Design review: a three-helix minibinder on a CBS domain protein from Geodermatophilaceae

The surface covered here is a shallow, alanine-rich face made of helical segments, with a charged loop along one edge. Small apolar side chains leave room for a binder's larger ones, while scattered lysine, aspartate and glutamate residues offer partners for opposite charges. The target is a CBS domain protein from Geodermatophilaceae, and the sequence may be a single domain of it. Everything below, poses and binding verdicts alike, was computed; nothing was tested at the bench.

Target sequence: MADKHILASAVQTVAQLMRPPTATIEPAAHLAAAAYLIKHRHASVLVVTTDDHDPVAMISDEDVAHAVADGRDPERTRVRQVARQRPVTVDSHAAAADAARLMLAQGVQHLLVEEGERLVGIVDLNEVCQAAPDTCGCREAAPNSSRSS
Starting binder: NEEEEERRRRRRIMRRGRKHFDKKFDKLLGGGDKDLRDWFRRMFERNLRHLMRVANRNGLTRKQFKRIVKRMIRRFLKLIKYYIRYDRQ

The predicted pose of the binder on its target:
């Protein structure tokens, strides 16, 4: 009984931390629609998908903010013009520590989670670092330390 | 020194811009959801910090900095107005 509890805590995988990839937006959508969905879905990021449900990019509230700061018109700017292409991915069976290392090495705040070639989830650096605090040194880290430059 | 004086000038421009923004922001969202107001406020402040970094890195003149702050405020208010339109249906 007690040994199962220890073993469960030792197997922290991305699958246990991920959330469903339900916050999506099309590439042709206006930038302001992204802001709306991020806020109303309580999301930190949207997955940009084509009609074929292929994840082609990600867009966060930081990306929206940065685009506006750079002078883009939110009524004329499309998600595909701002979104981060070629999102970084990880397998759902990966250890939380390995996902954390990948995110820090790539400088990203979000990973797409895949099983084979299927998108199955999203993870945030915050959640991964809480599961692997030694990897991140995240005991005191702020959740909003992402960079947009 | 010259860097400190220029930084002081940029902070004054930011304060004036923030004051201008606050007036219009309060008209748009002043009676609304506090969580929404805080969310947009954080985003706006992030934009100001970004513009200050751009100005410092590129040695922008007072005139150039004022111009990009004004443009950012105009675009940011458009974002809020468009957001409100979506919220109303």
């Amino acid at each position: 009984m007690a040994d199962k509890h220890i073993l469960a805590s030792a197997v922290q995988t991305v699958a246990q931390l991920m959330r469903p990839p339900t916050a999506t937006i099309e590439p042709a959508a206006h930038l302001a629609a992204a802001a709306y969905l991020i806020k109303h879905r309580h999301a930190s990021v949207l997955v940009v998908t084509t009609d074929d449900h292929d994840p082609v990019a990600m867009i966060s509230d930081e990306d929206v903010a940065h685009a506006v700061a750079d002078g883009r018109d939110p009524e004329r700017t499309r998600v595909r013009q701002v979104a981060r292409q070629r999102p970084v991915t990880v397998d759902s069976h990966a250890a939380a520590a390995d996902a954390a290392r990948l995110m820090l090495a790539q400088g990203v705040q979000h990973l797409l989670v895949e099983e084979g070639e299927r998108l199955v989830g999203i993870v945030d650096l915050n959640e991964v670092c809480q599961a692997a605090p030694d990897t991140c040194g995240c005991r005191e880290a702020a959740p909003n330390s992402s960079r947009s430059s | 020194n010259e860097e400190e004086e220029e930084r002081r000038r940029r902070r004054r421009i930011m304060r004036r811009g923030r004051k201008h923004f606050d007036k219009k922001f309060d008209k748009l969202l002043g009676g609304g959801d506090k969580d929404l107001r805080d969310w947009f406020r954080r985003m706006f402040e992030r934009n100001l910090r970004h513009l200050m970094r751009v100005a410092n890195r590129n040695g922008l003149t007072r005139k150039q900095f004022k111009r990009i702050v004004k443009r950012m405020i105009r675009r940011f208010l458009k974002l809020i107005k468009y957001y409100i339109r979506y919220d109303r249906q």

On the target, the helical part of the site runs from Ala32 to His40 and from Asp61 to Asp70, and the loop spans Gly71 to Glu75. The binder, 89 residues long, meets it with helices 2 and 3. In the starting model, Trp39, Met43, Asn47 and Leu51 of helix 2 lie over the target's helices, while Arg75, Lys78 and Arg85 of helix 3 reach acidic residues in its loop. Each variant below was compared with the best design so far, called the baseline.

Variant 1. The mutation was Asp87→Met, near the end of binder helix 3. Asp87 packed against target Tyr36 and hydrogen-bonded to target His40. The change is predicted to stabilize the complex, so Met87 entered the baseline. Met87 kept the Tyr36 contact but gave up the hydrogen bond. Elsewhere, binder Arg46 gained a salt bridge with target Asp61, and binder Arg75 lost one with target Asp73. An apolar side chain probably suits the aromatic face of Tyr36 better than a charged one does.

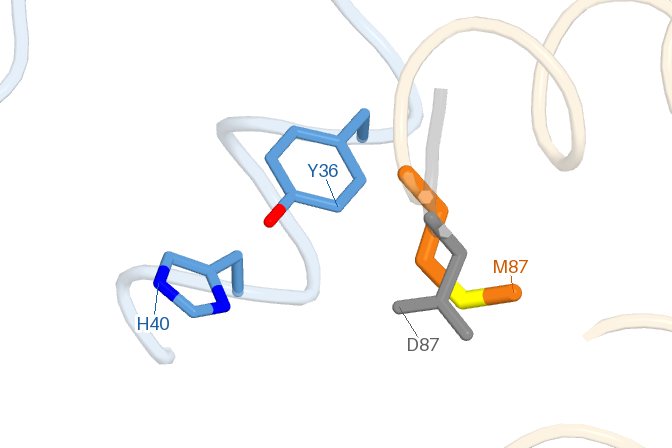
Asp87→Met, with the old side chain in gray, the new one in orange, and target Tyr36 and His40 in blue. Each close-up shows one of several predicted models, with close polar atoms joined by dashes; the discussion ignores those that don't recur across predictions.

Variant 2. Trp39→Phe fell in the middle of the helix 2 contact, where Trp39 packed against target Ala35, Lys39 and Asp61. By the model, this variant is far less likely to bind, and the baseline was kept. Phe39 had no reliably placed pose, so there are no new contacts to account for the loss. Phenylalanine is still aromatic but smaller, which makes lost surface a possible cause, though not a demonstrated one.

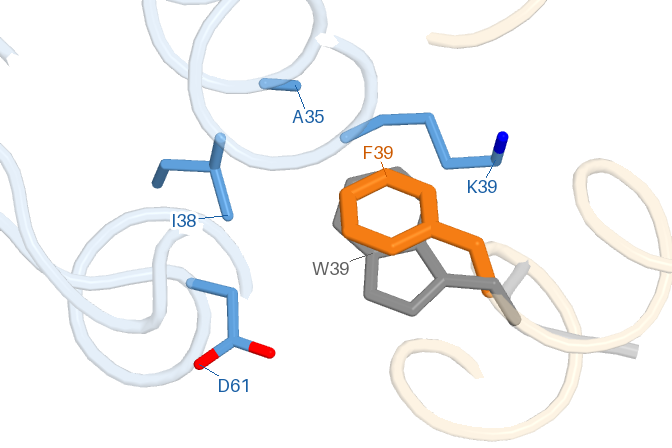
Trp39→Phe, shown with target Ala35, Ile38, Lys39 and Asp61.

Variant 3. Two mutations came together, Leu51→Tyr + Leu79→Lys. Leu51, on helix 2, made only light contact with target Ala69. Leu79, on helix 3, sat among target Ala32, Val64, Val68 and Pro74. Predicted binding is much weaker, and the baseline did not change. Neither new side chain could be placed with confidence. A lysine charge among apolar target residues is a plausible cost, but the pair does not show which mutation did the harm.

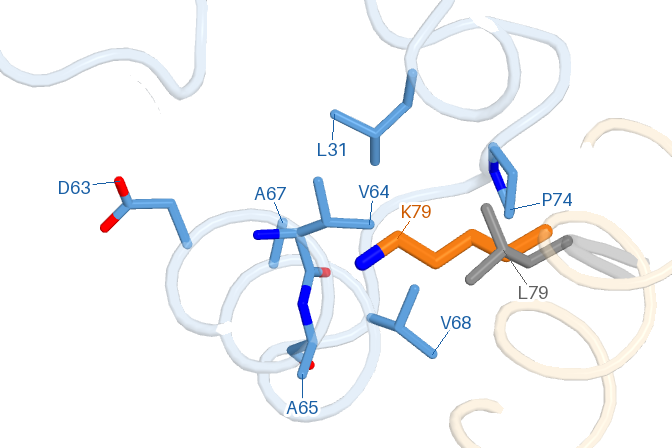
Leu79→Lys, laid onto the earlier design's pose, near target Leu31, Asp63, Val64, Ala65, Ala67, Val68 and Pro74.

Variant 4. Asn47→Lys + Leu79→Gln changed one residue on each contacting helix. The side chain of Asn47 hydrogen-bonded to the backbone of target Ala65, and the residue packed against Ala65 and Ala69; Leu79 held the same apolar contacts as before. The pair is predicted to destabilize the complex severely, so the baseline stood. No trustworthy pose emerged for either residue. Both replacements put more polar or charged character beside small apolar target residues, which may be the problem, but their effects cannot be separated.

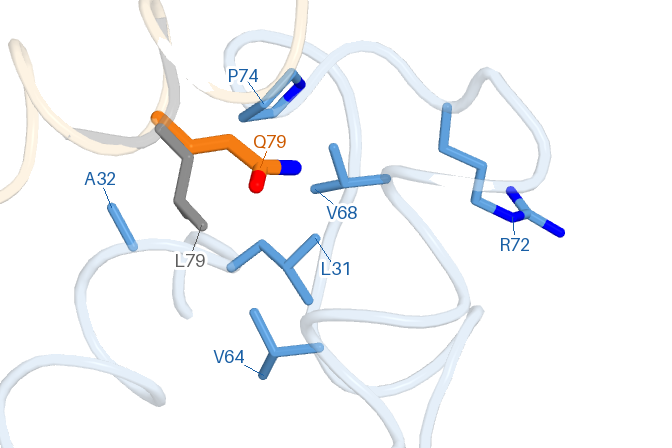
Leu79→Gln, laid onto the earlier design's pose, near target Leu31, Ala32, Val64, Val68, Arg72 and Pro74.

Variant 5. Asp35→Tyr lay at the start of the helix 2 contact, where Asp35 formed a salt bridge with target Lys39 in the baseline. The result was a large predicted loss, and Asp35 was retained. The model gave no dependable position for Tyr35. Tyrosine carries no negative charge to pair with Lys39, so the missing salt bridge is the likeliest reason.

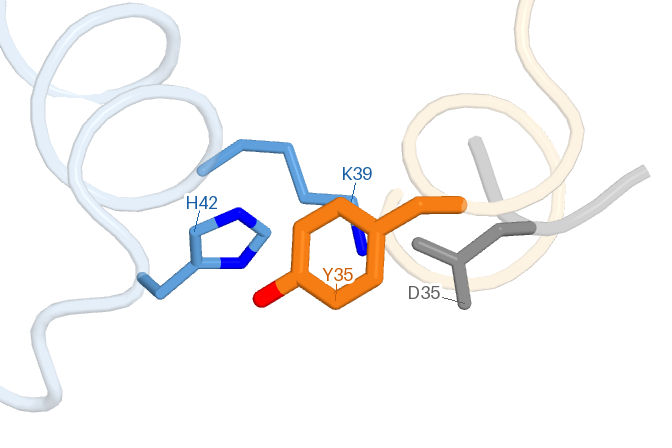
Asp35→Tyr, laid onto the earlier design's pose, near target Lys39 and His42.

Variant 6. Here the mutations were Asn47→Thr + Arg71→Lys. Asn47 still hydrogen-bonded to the backbone of target Ala65 and packed against Ala65 and Ala69, while binder Arg71 packed against target Gly71. The double variant is superior by the score, and both mutations were carried into the baseline. Thr47 lost the hydrogen bond but packed against target Ala65, Val68 and Ala69; Lys71 had no lasting contact. Met43 now reached target Asp61, and His50 gained packing on target Ala69 and a hydrogen bond to Asp70. In exchange, Met72 left Ala69, and Arg75 left target Arg72 and Asp73. Threonine's partly apolar side chain may suit this patch, but the gain belongs to the pair.

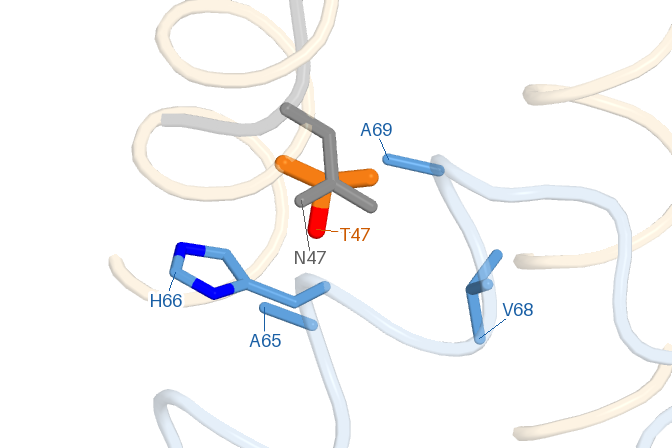
Asn47→Thr, shown with target Ala65, His66, Val68 and Ala69.

Variant 7. Arg75→Met was made on helix 3, beside the target's loop. The Arg75 side chain hydrogen-bonded to the backbone of target Gly71, and the residue packed against Gly71 and Pro74. Predicted binding was essentially unchanged, and the baseline kept Arg75. Met75 lost the hydrogen bond but packed along Gly71, Arg72, Asp73 and Pro74. Binder Lys71, Met72 and Lys78 also picked up target Gly71, Val68 and Asp73 respectively, while His50 lost its hydrogen bond to Asp70. Broader packing probably offset the lost polar contacts.

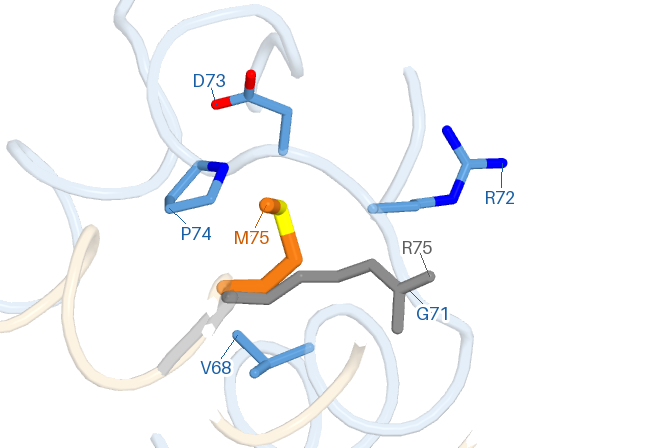
Arg75→Met, shown with target Val68, Gly71, Arg72, Asp73 and Pro74.

Variant 8. Met43→Glu + Met87→Gln altered two methionines, one on each helix. Met43 packed against target Asp61, and Met87 against target Tyr36. This combination is far inferior by the score, leaving the baseline as it was. Neither replacement had a confident pose. Glutamate near Asp61 would bring like charges together, a reasonable suspect, but the Met87 change may have contributed as well.

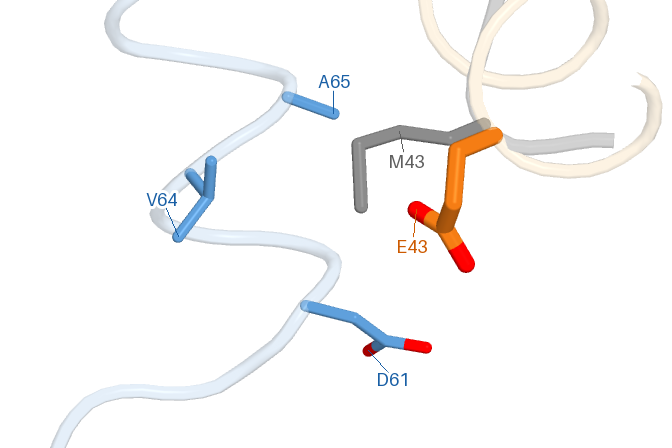
Met43→Glu, shown with target Asp61, Val64 and Ala65.

Variant 9. Trp39→Phe was the mutation of variant 2, now made in a baseline carrying Thr47 and Lys71. Trp39 here packed against target Ala35, Ile38 and Lys39. The model saw no meaningful difference in binding, and Trp39 stayed. Phe39 kept all three contacts, while Met43 gained target Val64 and Leu79 gained target Leu31. A smaller aromatic ring seems sufficient in this background. Why the same mutation was so costly earlier is not explained by the contacts.

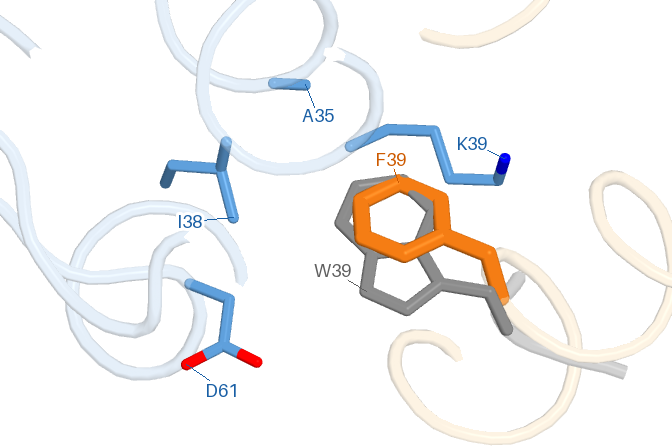
Trp39→Phe in the later baseline, shown with target Ala35, Ile38, Lys39 and Asp61.

Variant 10. Glu5→Arg reversed a charge on binder helix 1, where Glu5 had no steady contact with the target. Predicted binding held level, so the baseline was unaltered. Arg5 made no steady contact either, which fits the neutral result.

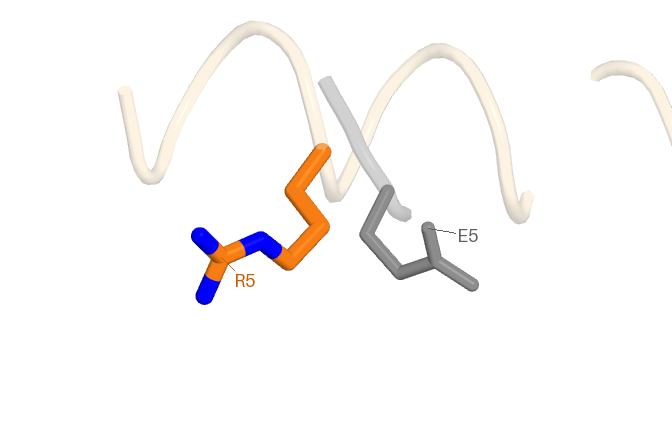
Glu5→Arg on binder helix 1, with no target residue close enough to be drawn.

Variant 11. Asp35→Trp + Tyr83→Met paired a helix 2 mutation with one on helix 3. Asp35 held its salt bridge with target Lys39, and Tyr83 packed against target Ala35, Tyr36 and Lys39. By the model, the variant is much less likely to bind, and neither mutation was kept. Both new residues lacked a credible pose. Losing the negative charge opposite Lys39 is again a likely contributor, as in variant 5, while the share due to Tyr83 remains unknown.

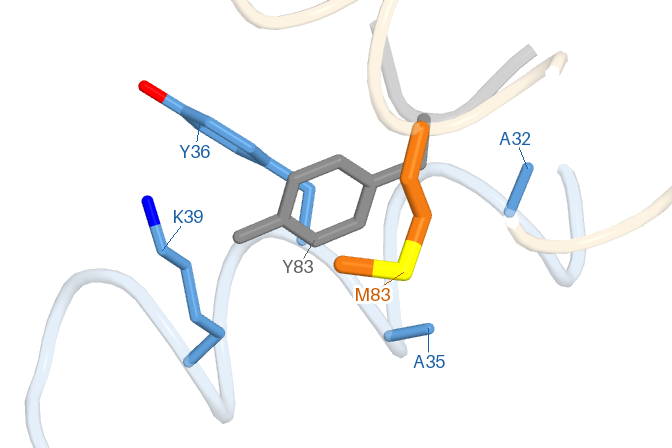
Tyr83→Met, shown with target Ala32, Ala35, Tyr36 and Lys39.

Variant 12. Phe76→Ser changed a helix 3 residue that packed against target Val68. The predicted loss was large, and Phe76 remained in the baseline. Ser76 hardly reached Val68. Met43 gained target Val64 and Arg75 gained target Asp73, yet these did not compensate. Serine is small and polar, so it probably could not replace the apolar contact made by phenylalanine.

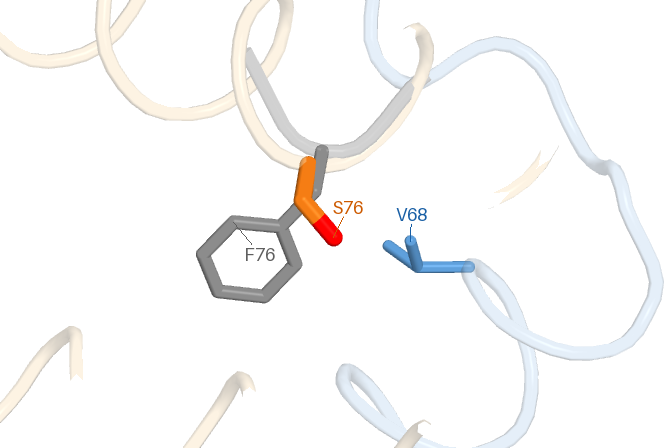
Phe76→Ser, shown with target Val68.

Variant 13. Tyr86→Leu sat toward the end of helix 3, where Tyr86 packed against target Ala32, Ala33 and Tyr36. The outcome was neutral by the score, and the baseline kept its tyrosine. Leu86 still packed against Ala33 and Tyr36. Neighboring Tyr82 took up Ala32 but lost a hydrogen bond to target Glu75. An apolar side chain of moderate size appears to do most of what Tyr86 did.

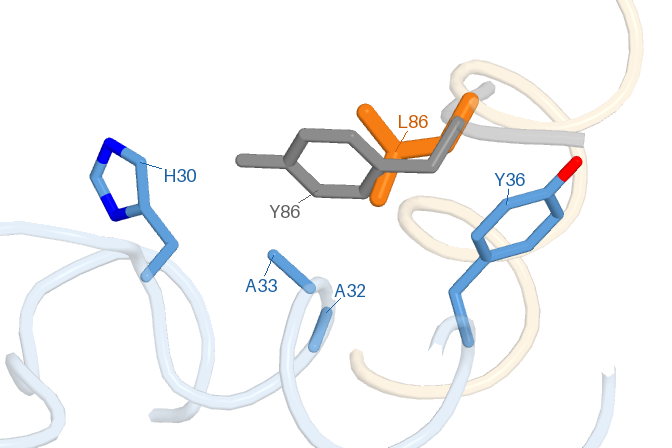
Tyr86→Leu, shown with target His30, Ala32, Ala33 and Tyr36.

Variant 14. Met87→Phe revisited the position changed in variant 1, with Met87 packed against target Tyr36. The mutation is predicted to destabilize the complex strongly, so Met87 stayed. Phe87 also packed against Tyr36, and the only recorded loss was the contact between Leu51 and target Ala69. That is too little to explain so large a drop. The bulkier, stiffer ring may fit less well, but this is a guess.

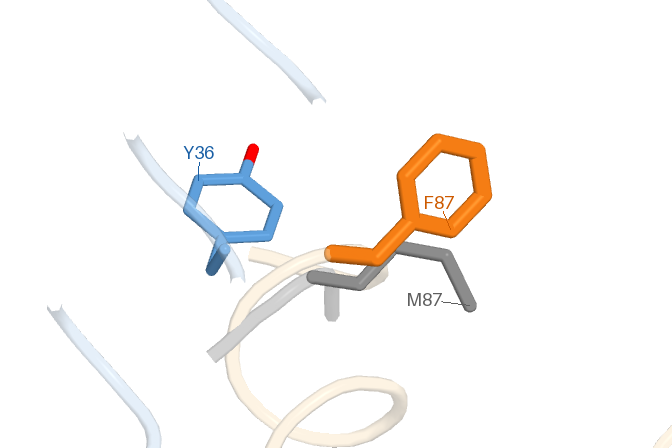
Met87→Phe, shown with target Tyr36.

Variant 15. Leu79→Ile exchanged one apolar residue for another of the same size. Leu79 packed against target Ala32, Val64 and Pro74. A predicted gain followed, and Ile79 joined the baseline. Ile79 itself kept only Pro74. Around it, Met43 gained target Val64, and Lys78 gained target Asp73 and Glu75; Phe76 lost Val68, and Tyr82 lost its packing and hydrogen bond with Glu75. The altered branching may have let neighbors settle differently, but the mixed contacts do not clearly account for the gain.

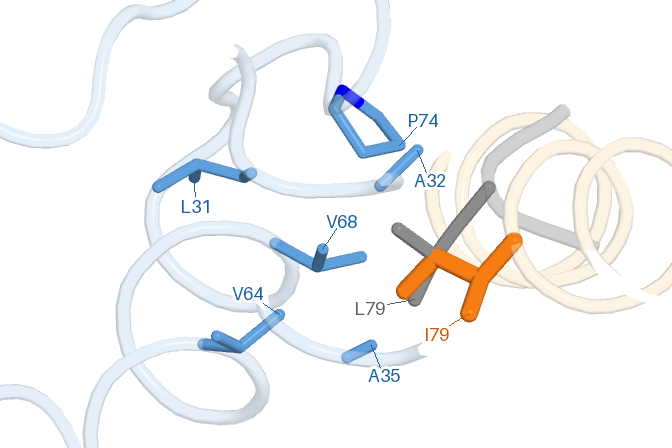
Leu79→Ile, shown with target Leu31, Ala32, Ala35, Val64, Val68 and Pro74.

Variant 16. Leu51→Tyr, part of the pair in variant 3, was made here alone. Leu51 packed against target Ala69. Predicted binding is far weaker, and the baseline retained Leu51. The Tyr51 side chain hydrogen-bonded to the backbone of target Ala69 and Asp70 while still packing against Ala69. Tyr82 gained Glu75 and Tyr83 gained Ala35, but Thr47 lost Val68, Arg75 lost its hydrogen bond to the Gly71 backbone, and Lys78 lost Asp73. The larger side chain may have disturbed its neighbors, at a cost its new hydrogen bonds did not repay.

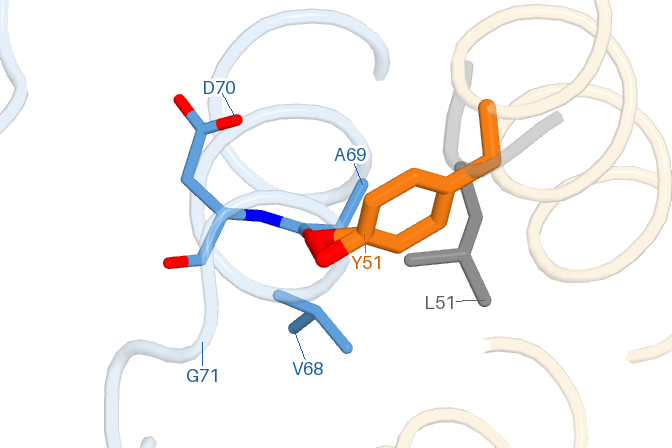
Leu51→Tyr, shown with target Val68, Ala69, Asp70 and Gly71.

The best design overall was the one from variant 15. It differs from the start by Asp87→Met, Asn47→Thr, Arg71→Lys and Leu79→Ile, and its predicted binding is far stronger than that of the starting binder.

Final binder: NEEEEERRRRRRIMRRGRKHFDKKFDKLLGGGDKDLRDWFRRMFERTLRHLMRVANRNGLTRKQFKRIVKKMIRRFLKIIKYYIRYMRQ

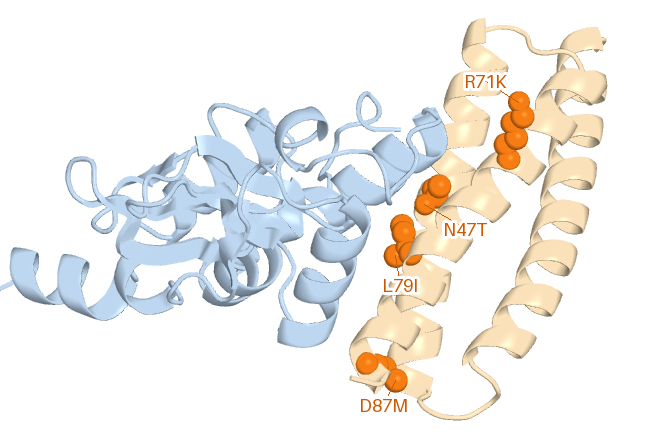
The whole final complex, with the target in pale blue, the binder in pale orange, and the side chains that differ from the start as orange spheres.

What this target wants from a binder, so far as the predictions favor anything, is a compact apolar center framed by well-placed charges. Position 35 favors an acid facing target Lys39: Tyr was heavily penalized alone, and Trp as part of a pair. Arg46 with target Asp61, Lys78 with Asp73, and Arg85 with Glu75 complete the charged frame in the final model, though none of these three was mutated.

In the center, position 39 favors an aromatic residue, with Phe matching Trp only in the later background. Position 51 favors compact Leu over Tyr. Position 76 favors Phe over Ser, although its contact with target Val68 was no longer listed once Ile79 was in place. Position 79 favors an apolar side chain, Ile above Leu; Lys and Gln fared badly there, but only alongside other mutations. Thr at 47 and Met at 43 look suitable with the same reservation, since their alternatives were tested only in pairs.

Against target Tyr36, position 87 favors Met over Asp and over Phe, while position 86 accepts Tyr or Leu. Position 75 tolerates Arg or Met beside the loop. The main things to avoid are polar or charged groups among the target's alanines and valines, an acid close to Asp61, and added bulk at positions 51 and 87. A new hydrogen bond is not, by itself, a reason to expect stronger binding.